Student: What stands out at this site on the DUF2945 domain-containing protein from Streptomyces?

Tutor: A lysine on one of its strands, a positive charge with glutamates close by.

Student: Here is the target: MAGKDKHARGDGVSWKSHGRTVNGTVKRKITERGRVAGRTVDASAEEPQYEVESDASGRSAVHRPEALRRRRRST

And the starting nanobody, numbered sequentially rather than by an antibody scheme: EVQLVESGGGLVQTGDSLRLSCAASGSIRSNPDVAWFRQAPGKQRELVARVFDSDLLTYADFAKVRFTISRDTAKQTVYLQMSSLRPEDTAVYYCAVDQFPRKYWGQGTQVTVSS

Structure prediction before any mutation:
């Protein structure tokens, strides 16, 4: 399943930032090299990364799919 | 540039409903991502709800039952309908527009819920 969409736009996820767990939401899949959230992101269709947004601060970050853990959503 | 104006805040009683509006003007695309955040005194800001350009909606757990986000594209306005308000909903509510690569924030509208 590598390279397939492991996360979808709107998914609740968590990740580590400066040793803390941050909860957020997936904003988009990144499949090409470019500037995202103030940094150069070296992504491709084979090795995609994800822009995520903190549910607390509203700030964006970019992470590989393996760095994101799916959060259970309430129904 | 984009300007956002929140409105609809005020002082209400527990159990009341309130509708917040976020009106966008300027160089706005037809269907940007929009979110509501809130910040209570002494607390960290937190997401309330998002509407994506695909019209997908996501909500924080506390908002899922009582709040509804909606969009009127013709008016470039996003709404937050809040029902069954509680004192813990007291906060400044902010609208944010994510129009990649830029994000814009409104100045906020105060909602105060008395017991």
């Amino acid at each position: 399943m590598a390279g397939k969409d492991k996360h979808a736009r709107g998914d609740g996820v968590s990740w580590k930032s400066h040793g803390r767990t941050v909860n957020g939401t997936v904003k988009r899949k990144i499949t090409e090299r470019g500037r995202v959230a103030g940094r150069t992101v070296d992504a491709s269709a084979e090795e995609p990364q994800y822009e995520v947004e903190s549910d607390a601060s509203g700030r964006s970050a970019v992470h590989r799919p393996e760095a994101l853990r799916r959060r259970r959503r309430s129904t | 540039e984009v300007q956002l104006v929140e409105s609809g805040g005020g002082l209400v009683q527990t159990g009341d409903s309130l509708r917040l509006s976020c009106a966008a003007s300027g160089s706005i695309r037809s269907n940007p991502d929009v979110a509501w955040f809130r910040q209570a005194p002494g607390k960290q800001r937190e997401l309330v709800a998002r509407v994506f350009d695909s019209d997908l909606l996501t909500y924080a757990d506390f908002a899922k039952v009582r709040f509804t986000i909606s969009r009127d594209t013709a008016k470039q306005t996003v709404y937050l309908q809040m029902s069954s308000l509680r004192p813990e909903d007291t906060a400044v509510y902010y609208c944010a527009v994510d129009q990649f690569p830029r994000k814009y924030w409104g100045q906020g509208t105060q909602v105060t819920v008395s017991s």

How do they meet?

Tutor: All structures and binding outcomes here are computational estimates, and none has been measured. That lysine, target Lys27, pairs with binder Asp33 and Asp98. Binder Arg50 bridges to target Glu53 and Asp55, while the binder's framework rests against the target around Asp55 to Gly58. Every swap is in the binder, and each trial is compared with the template, the best design so far.

Student: What do L56I, T58S and D98Y do?

Tutor: They are predicted to be strongly deleterious, leaving no reliable pose. Binder Leu56 and Thr58 only graze the target, so losing the salt bridge from CDR3's Asp98 to target Lys27 is the likeliest cause.

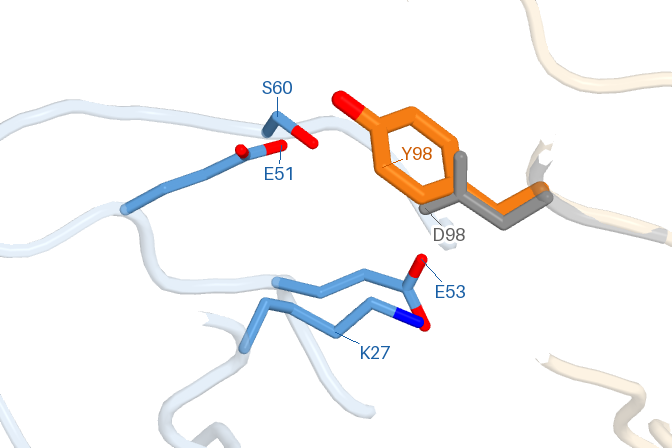
D98Y overlaid on the earlier pose near target Lys27, Glu51 and Glu53, with the old side chain gray, the new orange and target residues blue. Here and below, any dashes link polar atoms that lie close in one sampled model; only those that persist from model to model count as bonds in the text.

Student: And D33A, D53F, T58S and D98Q?

Tutor: The predicted effect is sharply negative, with no dependable pose. The replaced aspartates pair with target Arg9 and Lys27, and neutral side chains presumably leave those charges unsatisfied.

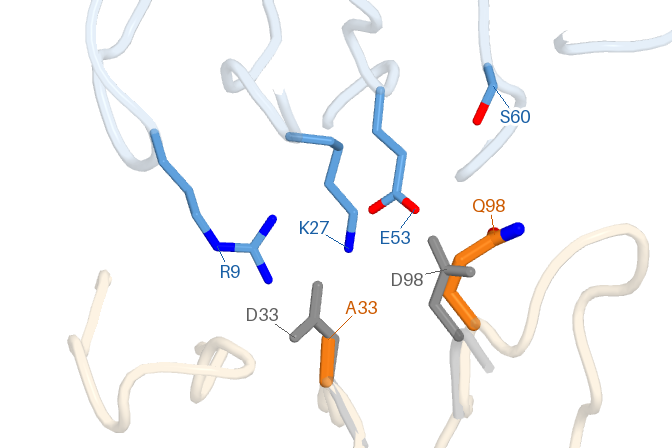
D98Q and D33A overlaid on the earlier pose near target Arg9 and Lys27.

Student: What about S54D, D55G, L57T and F100Y?

Tutor: This set is predicted to be beneficial and becomes the template. In CDR2, Asp54 gains a salt bridge to target Arg9, although binder Asp33 loses its own. Where Phe100 lay against target Arg28, Tyr100 hydrogen-bonds to the backbone of target Arg35. Binder positions 55 and 57 make no lasting contact. Either new bond could explain the gain.

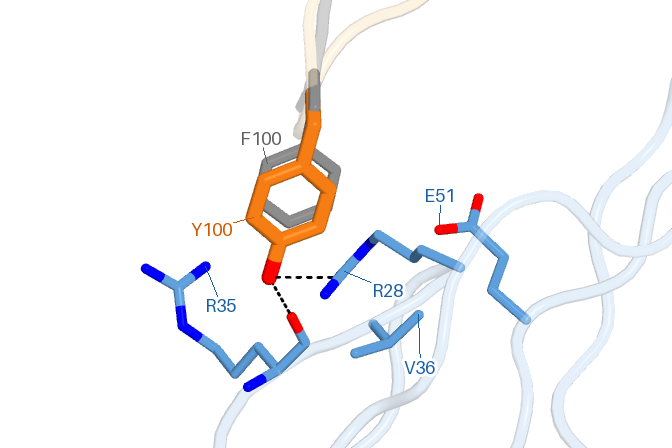
F100Y beside target Arg28, Arg35 and Val36.

Student: How do D53G and D54M compare?

Tutor: They are inferior by the score. The aspartates' salt bridges to target Arg9 disappear, and neither replacement makes steady contact. Binder Phe52 also slips off target Lys27, suggesting a looser CDR2.

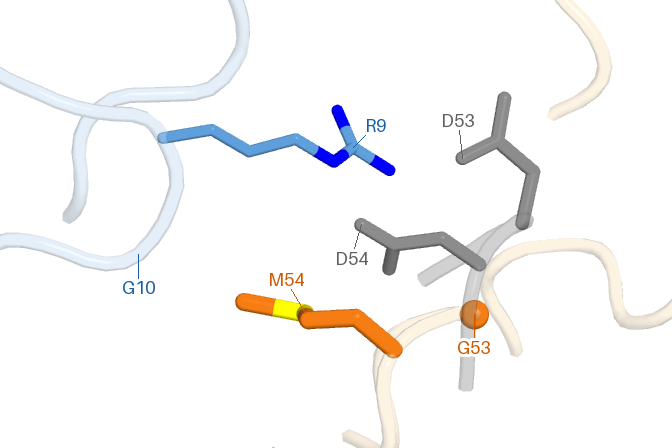
D54M and D53G near target Arg9 and Gly10.

Student: Suppose we take R50Y, T58Q and D98Y.

Tutor: That is far inferior by the score, and the pose is unresolved. Tyrosines cannot reproduce the salt bridges of Arg50 to target Glu53 and Asp55, or of Asp98 to target Lys27. Thr58's contact with target Gly10 may suffer too.

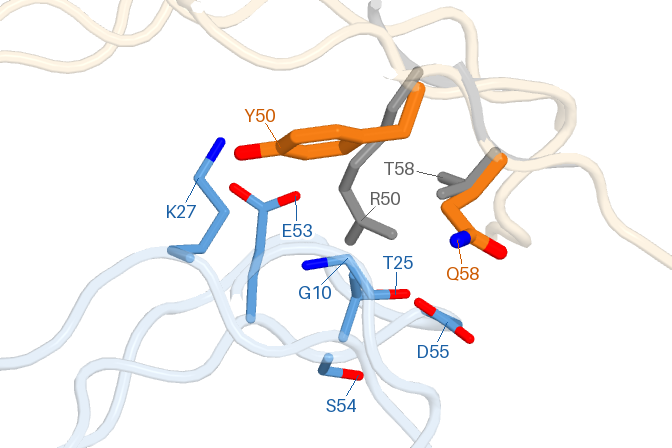
R50Y and T58Q overlaid on the earlier pose near target Gly10, Thr25, Glu53 and Asp55.

Student: What comes of R29P, T57I, Q99S and P101D?

Tutor: A large negative effect is predicted, with no credible pose. None of the original residues steadily touches the target, so contacts don't explain it. Adding a proline to CDR1 while removing one from CDR3 might reshape the loops.

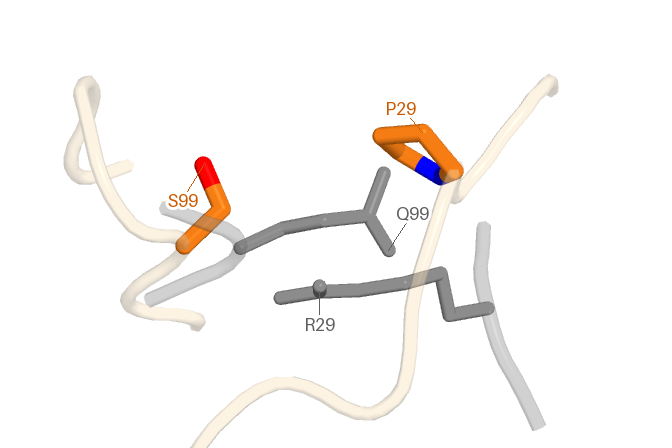
R29P and Q99S overlaid on the earlier pose, with no target residue close enough to draw.

Student: And R50S with F52Q?

Tutor: The pair is predicted to be highly deleterious, and no convincing complex forms. Serine is probably too short to reach Arg50's acidic partners, and glutamine lacks the flat ring that Phe52 lays against target Arg9, Gly10 and Lys27.

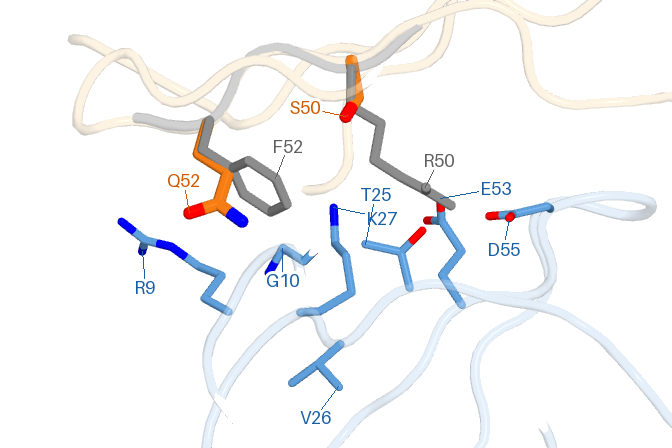
F52Q and R50S overlaid on the earlier pose near target Arg9, Gly10, Lys27 and Glu53.

Student: How about D33N, R50W, F52E and Y100V?

Tutor: By the score they are much inferior, with no trustworthy placement. They remove Asp33's charge, Arg50's salt bridges, Phe52's ring and Tyr100's hydroxyl together, so no single swap can be blamed.

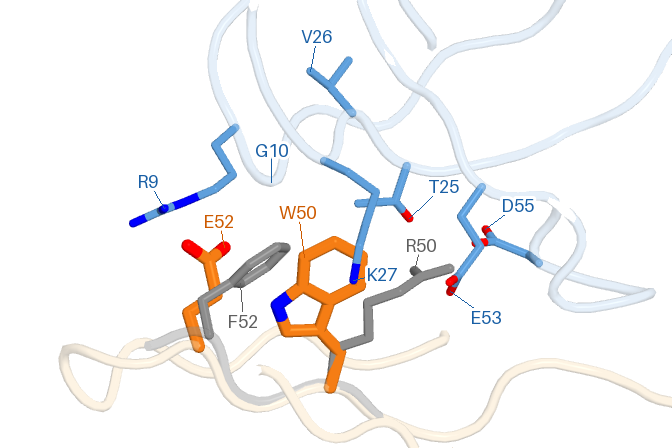
R50W and F52E overlaid on the earlier pose near target Arg9, Thr25, Lys27 and Glu53.

Student: What happens with R50Y, D54S, L56S and T58N?

Tutor: The predicted effect is strongly negative, and the pose is uncertain. CDR2 gives up charge pairing on both sides, from Arg50 to the target's acids and from Asp54 to target Arg9. That probably matters more than the lighter contacts of Leu56 and Thr58.

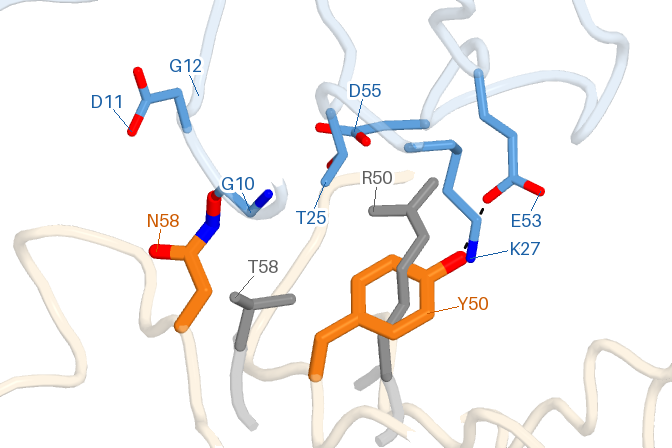
R50Y and T58N near target Gly10, Thr25, Glu53 and Asp55.

Student: And D33Q, D53K and D54Y?

Tutor: These are predicted to be deleterious. Gln33 still rests against target Lys27, but without a salt bridge. Lys53 finds no steady partner, and Tyr54 merely brushes target Arg9. Loose contact apparently does not replace charge pairing here.

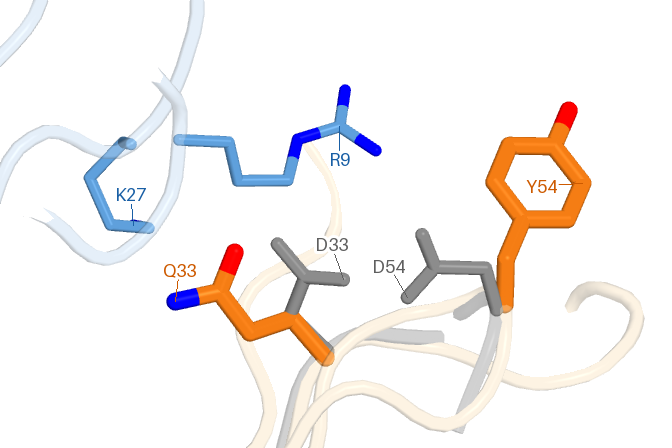
D33Q and D54Y beside target Arg9 and Lys27.

Student: Where do R50H, F52I, D53N and T58L leave us?

Tutor: With a variant far inferior by the score and no settled pose. Arg50's and Asp53's salt bridges are given up, and branched side chains replace Phe52 and Thr58 against target Gly10. A glycine exposes the backbone, which a flat ring may cover better than isoleucine.

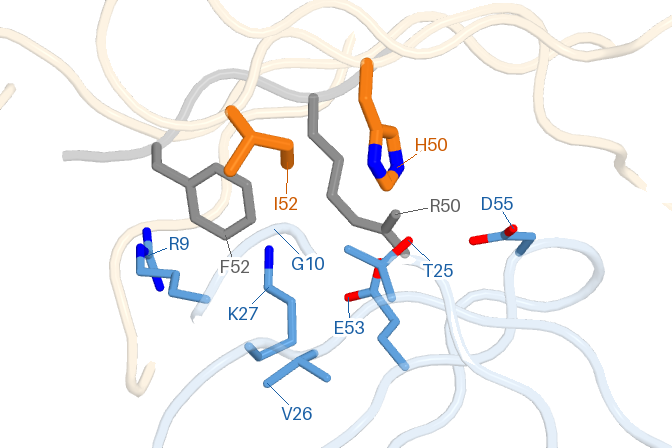
R50H and F52I near target Gly10, Thr25, Lys27 and Glu53.

Student: What of R50Q, F52S and D53Y?

Tutor: They are predicted to be severely deleterious, without a reliable pose. Gln50 could hydrogen-bond but is uncharged, Tyr53 cannot form a salt bridge to target Arg9, and little Ser52 probably leaves a gap where the ring sat.

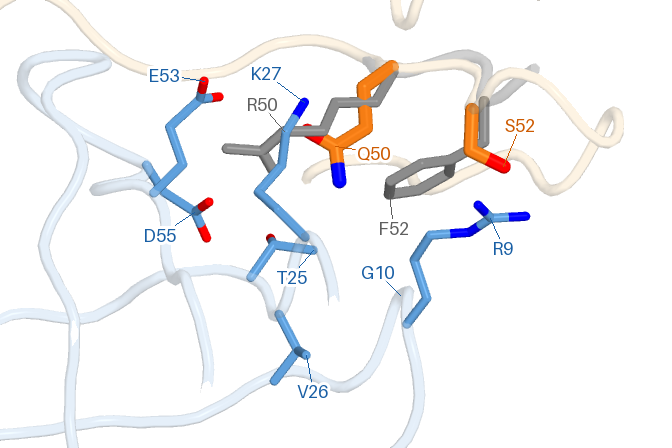
R50Q and F52S overlaid on the earlier pose near target Arg9, Gly10, Thr25 and Glu53.

Student: How do F52Y, D54E, T58S and Y100R fare?

Tutor: The predicted effect is heavily negative, and the binder is not placed with confidence. Arg100 trades a hydrogen-bonding tyrosine for positive charge near target Arg28 and Arg35, which may repel it. The other swaps are conservative, but an extra hydroxyl at 52 or a longer acid at 54 could also fit poorly.

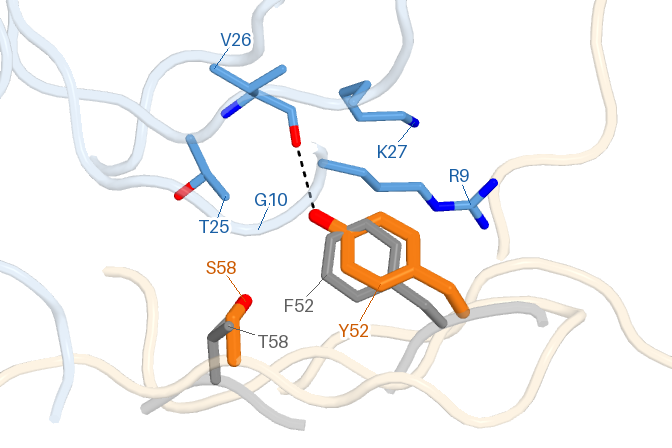
F52Y and T58S near target Arg9, Gly10 and Lys27.

Student: And D33G, D53A and Y100M?

Tutor: That combination is inferior by the score. The salt bridges to target Lys27 and Arg9 from those aspartates vanish, as does the hydrogen bond to target Arg35, with no steady contacts in return. Binder Lys103 also ends up near target Lys27, a likely repulsion.

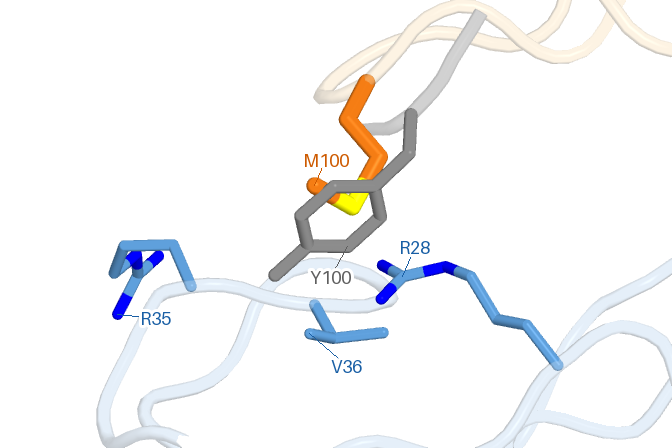
Y100M near target Arg28, Arg35 and Val36, with the old binder overlaid on the new pose.

Student: What about R50H with D53L?

Tutor: The predicted effect is positive, making this the template. His50 stays against target Thr25 and hydrogen-bonds to target Glu53, losing arginine's salt bridges but also its like-charge approach to target Lys27. Leu53 gives up the bridge to target Arg9, perhaps affordably because binder Asp54 remains. The contacts don't clearly explain the gain, but these swaps suggest that neither old residue is indispensable.

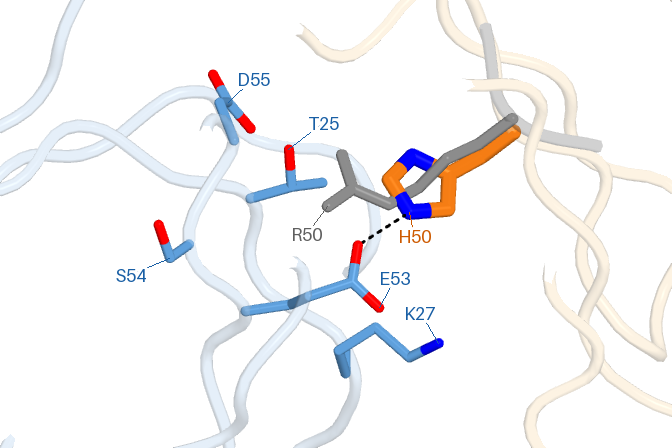
R50H beside target Thr25, Lys27 and Glu53.

Student: And then H50R, Q99N and P101D?

Tutor: They are superior by the score and carry forward as the template. Arg50 recovers its hydrogen bond to target Thr25 and its salt bridges to target Glu53 and Asp55. Asn99 and Asp101 make no lasting contact, but CDR3 seems to shift: Lys103 gains a hydrogen bond to target Ser60, and Tyr100 releases target Arg35. With arginine back, the advance over the earlier arginine template lies among Leu53, Asn99 and Asp101.

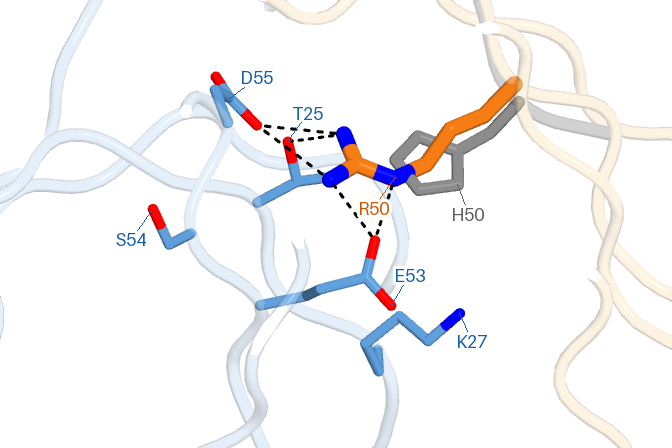
H50R beside target Thr25, Lys27, Glu53 and Asp55.

Student: What do R50S and D98R do?

Tutor: They are predicted to be very deleterious, with no dependable pose. Ser50 gives up the salt bridges to the target's acids. Arg98 might suit target Glu51 and Glu53, but it puts a positive charge where Asp98 paired with target Lys27.

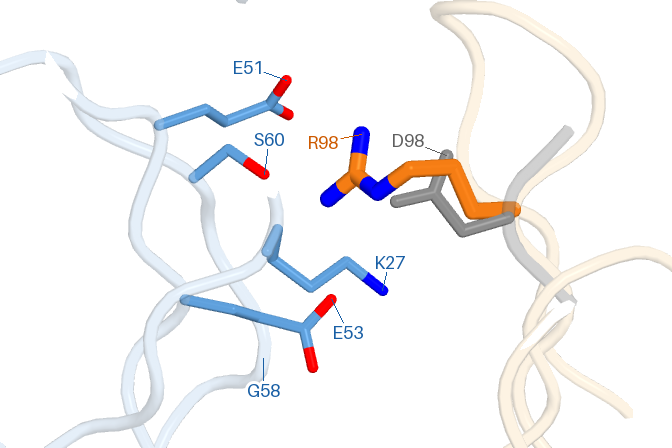
D98R overlaid on the earlier pose near target Lys27, Glu51 and Glu53.

Student: And L53D, D54S, N99Q and Y100F?

Tutor: The result is far inferior by the score. Binder Asp53 and Asp33 bridge to target Arg9, but Ser54 loses that link and binder Leu56 no longer lies against it. The template's Tyr100 now bonds to the backbone of target Lys27 and rests on Lys27 and Arg28, whereas Phe100 holds nothing steadily. Position 99 stays out of contact. Acid placement and the tyrosine hydroxyl may both matter.

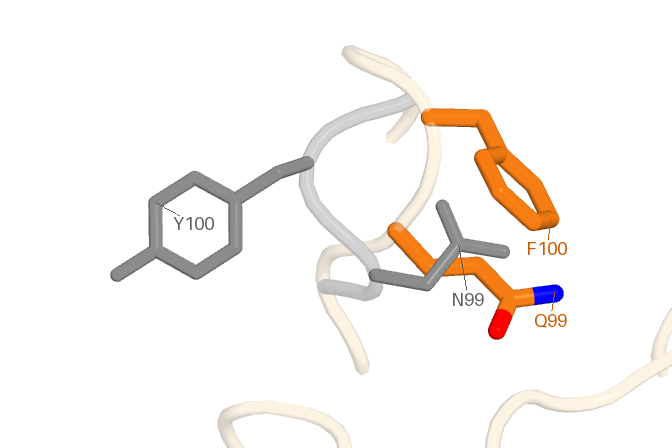
Y100F and N99Q, with the old binder overlaid on the new pose and no target residue close enough to draw.

Student: Which design is best overall?

Tutor: The template carrying D53L, S54D, D55G, L57T, Q99N, F100Y and P101D. It is far superior to the start by the score, and its modelled interface is confident: EVQLVESGGGLVQTGDSLRLSCAASGSIRSNPDVAWFRQAPGKQRELVARVFLDGLTTYADFAKVRFTISRDTAKQTVYLQMSSLRPEDTAVYYCAVDNYDRKYWGQGTQVTVSS

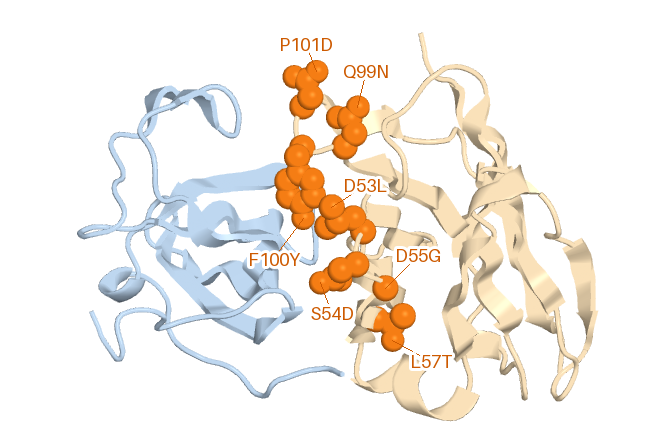
The whole final complex, with the target pale blue, the binder pale orange and side chains that differ from the start as orange spheres.

Student: So what does this target want from a binder?

Tutor: The predictions favor matched charges around an aromatic contact. On the binder, that means aspartates at 33 and 98 for target Lys27, and at 54 for target Arg9. Phe52 covers target Arg9, Gly10 and Lys27, and Tyr100 offers both a ring and a backbone hydrogen bond. Arg50 and Lys103 answer the acidic patch at target Glu53, though histidine can serve at 50.

Binder Leu56 and Thr58 add contact at target Arg9 and Gly10. The framework, never varied, supplies Phe37, Gln44, Leu47 and Trp105 against the target's Asp55 to Gly58 stretch, plus Asp61 for target Arg72.

The predictions argue against replacing Phe52, Asp54 or Asp98, putting small or bulky aromatic residues at 50, or adding positive charge at 98 or 100. Since swaps always come in groups, each preference remains an inference.